A lone tyrosine stood out among the aliphatic and charged side chains of a largely helical site on the target, a transcriptional regulator from Hyphomicrobiales.

Target sequence: MVAMSDSDLSSEAKCGEVLRDYLASVDKTMLERLVIDAIREHRCLLESDQLLHEEWQRAATSPSVPQEHAEALRAHCLDRQQATAAQQEVLSYMLNLLGYIPNVPTD

Starting minibinder of 76 residues: SSIMKMIIREAVKNPEAARKFKKVLKKFAEKFLKENGLSANVDYVIDLFIKEEGEADDDLTDLEEFQEFIKLLENN

This is the structural model for those sequences.
């Protein structure tokens, strides 16, 4: 069935559908490569999130840092955590399709 | 969103998948441009999104527009 009416489906549902359909259609060799790359990306995001959290902690405990700056850092940390959680959902879906956790060397 | 971008960048190497993703990306790019009062360069915005960022990183303006576009996709 072709998607004949965009008014019947929301744009966000359609994007997620295309992504999931693609992931379900690739062979295991390609899926494993995508999962390995996704794990590397997720590690980088977690490291970046940790650095931002530490920056916020320093700002929040420093009397010389304006409260507005510390509050902006906190808001940024929360935005990053939400984005990272959304990406983790995609990675979890990919791992579920693959059926195992591949070995991903750290550099 | 970097995981989603990575997946889409690989997917567009397959012509059938590229058509499906480009159709969806076009809708989001049009919405983004309209909401920000920008006139058409939809194909340019899509090309920036699909472009291999590791070869053209350090374009800060493109990165900010890209991040806003990704947030639109992730929230929709």
């Amino acid at each position: 069935m072709v998607a004949m009416s965009d008014s019947d489906l929301s744009s966000e549902a359609k994007c997620g559908e295309v992504l999931r359909d693609y992931l379900a259609s690739v062979d295991k060799t390609m899926l494993e490569r995508l999962v390995i790359d996704a794990i590397r990306e997720h590690r980088c995001l977690l490291e970046s999130d940790q650095l931002l959290h530490e920056e916020w902690q320093r700002a929040a405990t420093s009397p010389s840092v304006p409260q507005e700056h510390a509050e902006a850092l906190r808001a940024h940390c929360l935005d990053r955590q939400q984005a990272t959680a959304a990406q983790q959902e995609v990675l979890s879906y990919m791992l579920n399709l693959l059926g195992y956790i591949p070995n991903v060397p750290t550099d | 969103s970097s995981i989603m971008k990575m997946i889409i960048r690989e997917a567009v190497k397959n012509p059938e998948a590229a058509r499906k993703f480009k159709k969806v990306l076009k809708k989001f790019a049009e919405k983004f441009l309209k909401e920000n009062g920008l006139s058409a360069n939809v194909d340019y915005v899509i090309d920036l999104f699909i472009k291999e960022e590791g070869e053209a990183d350090d374009d800060l303006t493109d990165l900010e527009e890209f991040q806003e576009f990704i947030k639109l996709l992730e929230n929709n």

In the starting model, binder helix 1 lay against target residues including Y22, L34, A38 and Q87, while helix 2 met C15, V18, L19 and Y22. Each mutant was compared with the parent sequence, meaning the best design up to that point. All structures and binding effects were computed rather than measured, and however plausible, they remain predictions.

## Mutant 1: N76→E

The binder's last residue, N76, had no stable contact with the target. With glutamate there, computed binding went down, and the change was dropped. The mutant could not be placed reliably on the target, and the original contacts offered no explanation.

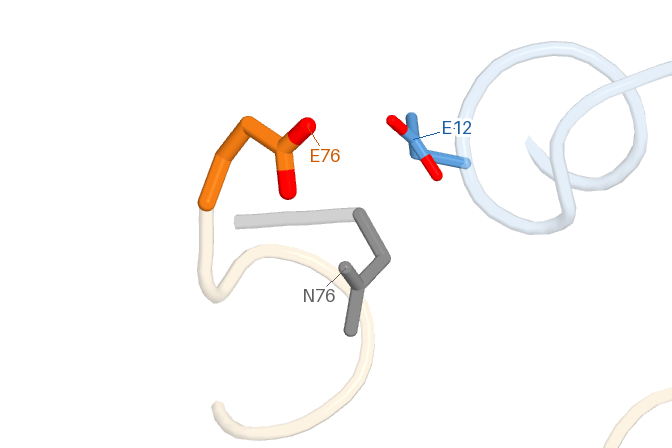
N76→E overlaid on the parent pose near target E12, with the old side chain in gray, the new one in orange and target residues in blue. These views use one predicted model apiece and draw its polar contacts as dashes; a bond that most other predictions lack is treated as absent in the text.

## Mutant 2: K27→L

Leucine replaced K27, a helix 2 residue of the binder without a steady target partner. This mutant was a poorer predicted binder and was set aside. Its binding mode was uncertain; exchanging a charge for a hydrophobic group may have been unfavorable, but no lost contact accounted for the result.

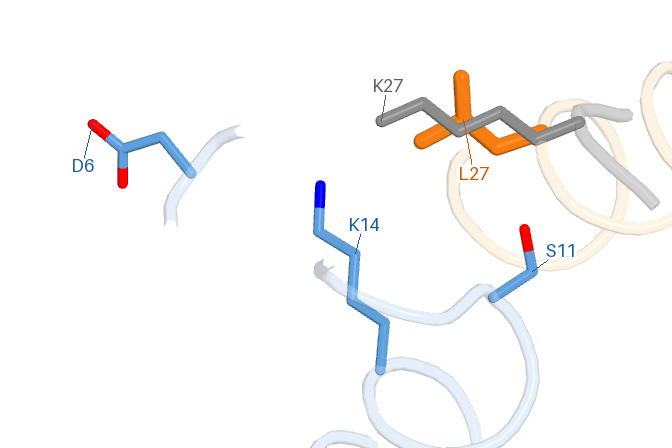
K27→L with target D6, S11 and K14.

## Mutant 3: L73→N

Binder L73, in helix 4, rested against target C15 before it became asparagine. The change was predicted to be damaging, so leucine stayed. No dependable complex emerged, possibly because a polar amide was a poor match for the fairly nonpolar cysteine.

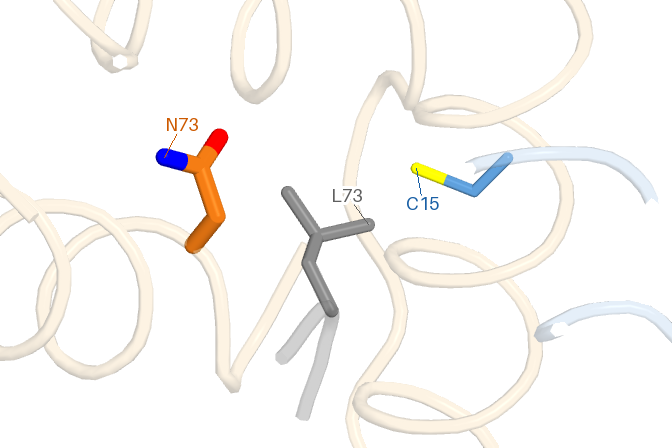
L73→N overlaid on the parent pose beside target C15.

## Mutant 4: I7→A

This change shortened I7 of binder helix 1, which nestled among target L19, Y22, L23 and M94. The modelled interaction got much weaker, and isoleucine was retained. The mutant had no convincing placement, probably because a methyl group could not fill the hydrophobic space that isoleucine had occupied.

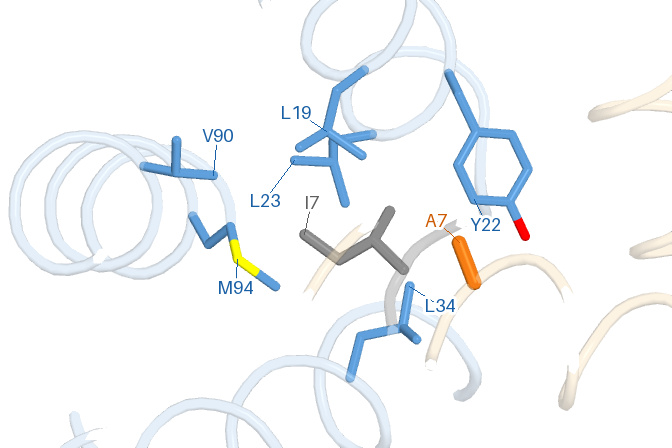
I7→A among target L19, Y22, L23, L34, V90 and M94.

## Mutant 5: S1→T

The binder's first residue, S1, only grazed target Q87. Threonine in its place was expected to hurt and was not kept. The model left the complex unresolved, and so marginal a contact did little to explain why.

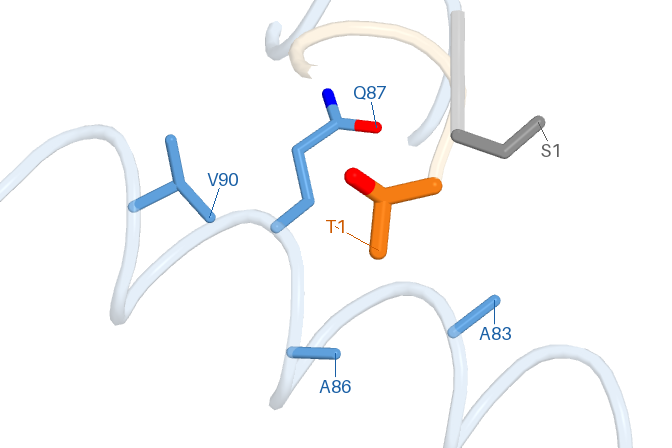
S1→T with target A83, A86, Q87 and V90.

## Mutant 6: S1→Q and K20→W

Two binder residues changed together: S1, which brushed target Q87, and K20 of helix 2, which brushed target V18. Computed binding went down sharply, and both changes were discarded. No reliable arrangement was found. The bulky tryptophan may have crowded the target helix, although its effect could not be separated from the glutamine's.

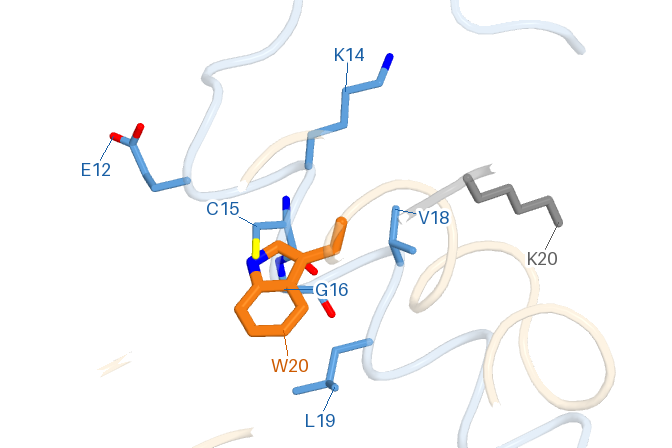
K20→W overlaid on the parent pose near target K14, C15, V18 and L19.

## Mutant 7: A11→V

In binder helix 1, A11 sat against target Y22. The valine mutant was a better predicted binder and became the parent sequence. V11 made only light contact with Y22, and the binder adopted a different pose. The branched side chain therefore seemed to act by favoring another overall fit more than by improving its own packing.

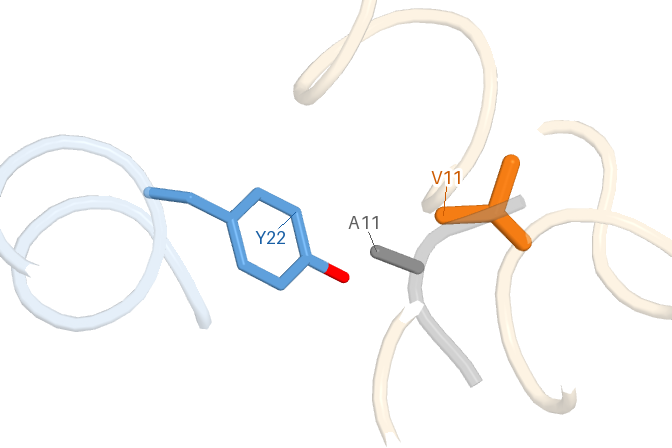
A11→V beside target Y22.

## Mutant 8: A17→R

Binder A17, in helix 2, lay just within reach of target Y22 in the new parent sequence. Arginine there was predicted to be highly damaging and was rejected. The mutant lacked a trustworthy pose, perhaps because a long, charged side chain was hard to accommodate beside a largely nonpolar surface.

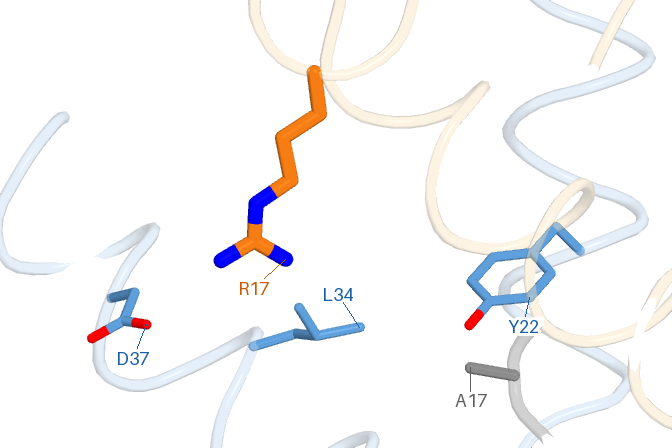
A17→R overlaid on the parent pose with target Y22, L34 and D37.

## Mutant 9: F21→W

Tryptophan replaced F21 of binder helix 2, whose ring leaned on target V18 and Y22. The result was a far poorer predicted binder, so phenylalanine remained. New contacts could not be assigned with confidence. Since both residues are aromatic, the likely difficulty was the size or shape of the indole.

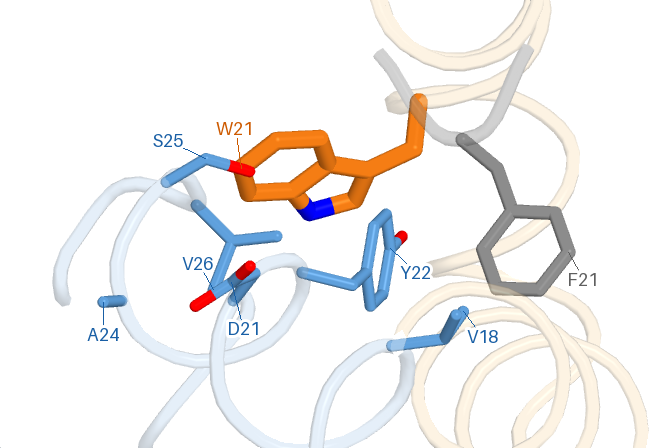
F21→W overlaid on the parent pose near target V18, D21, Y22 and S25.

## Mutant 10: M6→I

Binder M6, in helix 1, lay across target D37 and A38. With isoleucine, the modelled interaction got stronger, and the change joined V11 in the parent sequence. I6 kept both partners and also reached target E41, while binder E10 gained packing against target L34. A less flexible, branched side chain may have fitted more snugly against the alanine and the carbon stems of the acidic residues.

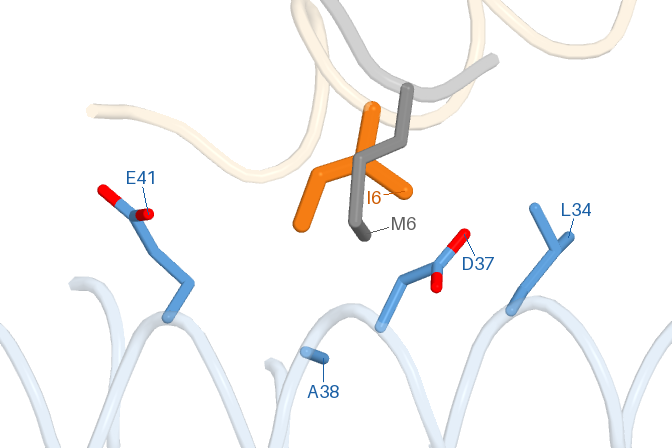
M6→I with target L34, D37, A38 and E41.

## Mutant 11: I6→V and E52→R

Binder I6, seated on target D37, A38 and E41, was trimmed to valine, while E52 in helix 3, which had no regular target contact, became arginine. The pair was expected to hurt considerably and was abandoned. No well-defined complex was obtained. Valine may have been too short for this patch, but the charge reversal could also have contributed.

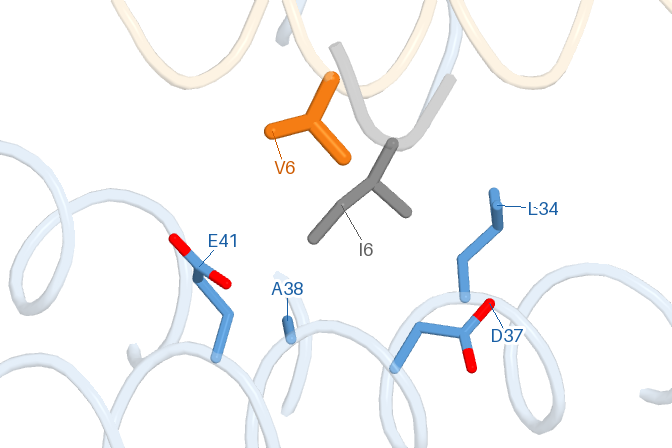
I6→V overlaid on the parent pose with target L34, D37, A38 and E41.

## Mutant 12: T61→S and E65→V

Neither T61, in a binder loop, nor E65, in helix 4, engaged the target consistently. When they became serine and valine, computed binding went up, and both changes entered the parent sequence.

S61 skimmed target A83, and V65 still had no steady partner, but the pose shifted. Binder D62 now packed against target L19, and binder L63 against S11 and E12. In exchange, binder I3, I7 and E10 lost their respective contacts with target L19, L23 and L34. The benefit plausibly came from closer engagement of helix 4, though neither change could be credited alone.

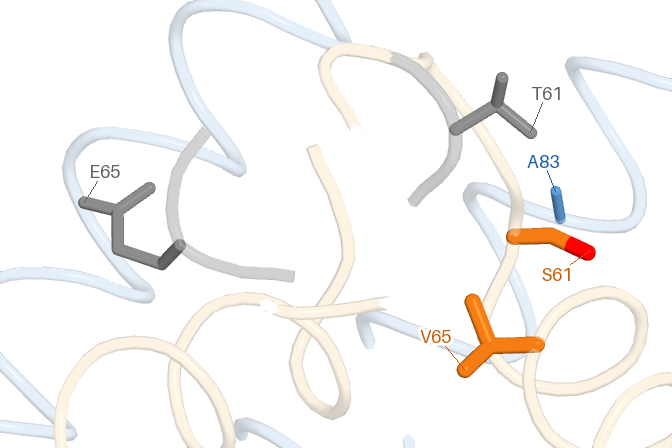
T61→S and E65→V with target A83, the old binder overlaid on the new pose.

## Mutant 13: N14→D and Q67→M

Binder N14, in a loop, and Q67, in helix 4, made glancing contacts with target M30 and D8, respectively. Their replacement was predicted to be tolerated, without a gain, and the parent sequence stood. D14 still grazed M30, and M67 grazed target S11. Binder E10 regained target L34 but also approached the like charge of D37, effects that may have offset each other.

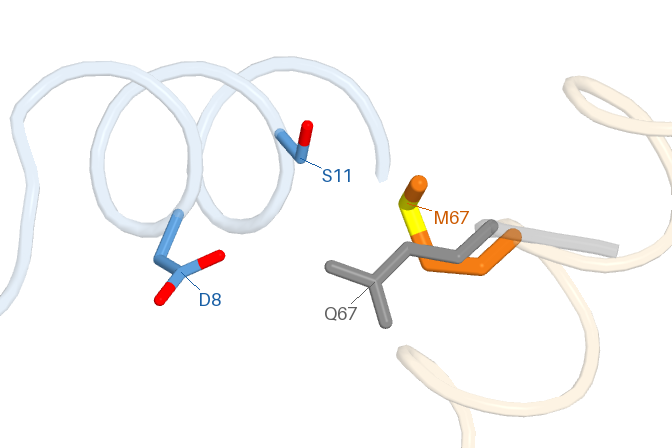
Q67→M with target D8 and S11.

## Mutant 14: K31→E

This change reversed the charge of K31 in binder helix 2, which had no lasting target contact. Computed binding stayed about level, and lysine was kept. The glutamate found no partner either, which probably explained the indifference to charge.

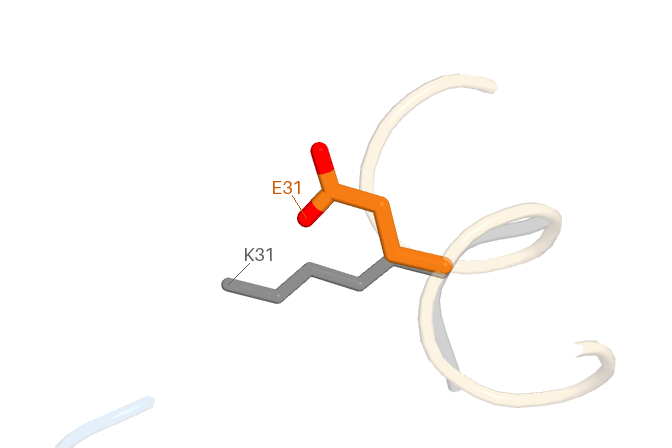
K31→E, with no target residue near enough to be drawn.

## Mutant 15: F66→S

Serine replaced F66 of binder helix 4, whose ring covered target K14, C15 and V18. The modelled interaction got far weaker, and the change was rejected. S66 made no persistent contact, and the binder shifted. Although its I7 gained target L19, its V24, D62 and L63 parted from target V18, L19 and S11, respectively. The ring thus appeared to have anchored the surrounding interface in a way that a small polar group could not.

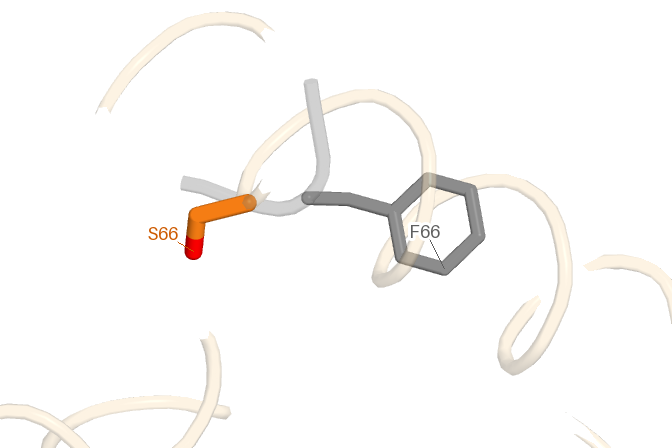
F66→S, with the old binder overlaid on the new pose and no target residue near enough to be drawn.

## Mutant 16: A17→L

Binder A17, now in faint contact with target Y22 and M30, was changed to leucine. The mutant was a comparable predicted binder and was not carried forward. L17 settled against M30 and binder I7 regained target L23, but binder E10 came close to the negative charge of target D37, perhaps cancelling the added packing. The contrast with arginine suggested that charge mattered more than bulk here, although the parent sequences differed.

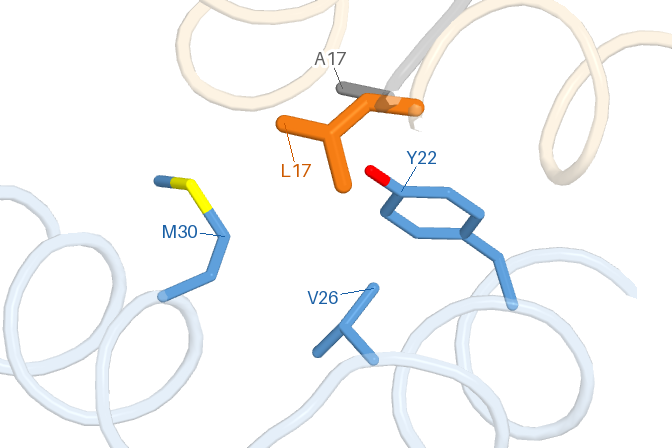
A17→L with target Y22, V26 and M30.

## Mutant 17: E10→L

In binder helix 1, E10 lay against target M30 and formed a salt bridge with target R33. Leucine there was predicted to be severely damaging, so glutamate stayed. The mutant could not be positioned with confidence. Leucine might have preserved the nonpolar contact, but it could not pair with arginine, making the lost salt bridge the likely cause.

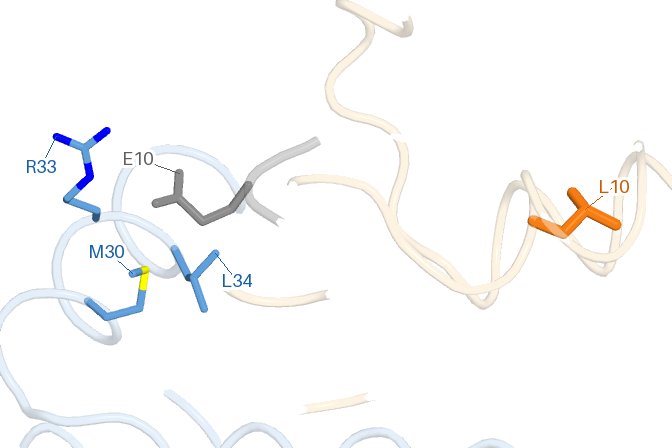
E10→L overlaid on the parent pose with target M30, R33 and L34.

## The resulting design

The best design carried M6→I, A11→V, T61→S and E65→V. It was a far better predicted binder than the starting design, and its interface was modelled with confidence.

Final sequence: SSIMKIIIREVVKNPEAARKFKKVLKKFAEKFLKENGLSANVDYVIDLFIKEEGEADDDLSDLEVFQEFIKLLENN

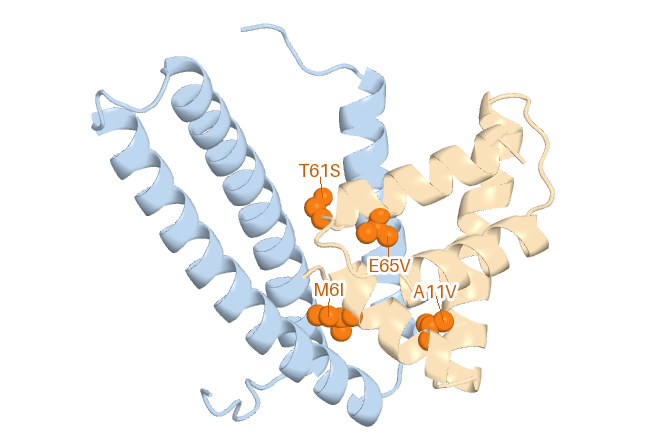
The whole final complex, with the target in pale blue, the binder in pale orange and the side chains that differ from the start as orange spheres.

Overall, the predictions favored a binder that covered target Y22 and its nonpolar neighbors with closely fitted hydrophobic side chains. Binder I7, F21 and V24 gathered around the tyrosine, together with K20, which also hydrogen-bonded to the backbone of target S25. Binder F28 and F66 covered the region around target K14 and V18, supported by D62 and L63 along the same target helix, while binder I3 met target Q87, V90 and M94.

Among the binder positions varied, the models preferred isoleucine at 6 beside target A38, a large aliphatic residue at 7, glutamate at 10 opposite target R33, and phenylalanine at 21 and 66. They also favored V11 and the S61 and V65 pair, apparently through the overall pose. They disfavored shrinking 7 or 66, enlarging 21 to tryptophan, placing arginine at 17 and replacing the acid at 10 with leucine. Even positions with little target contact, such as 1, 27 and 76, could not be assumed free to change without a loss of predicted binding.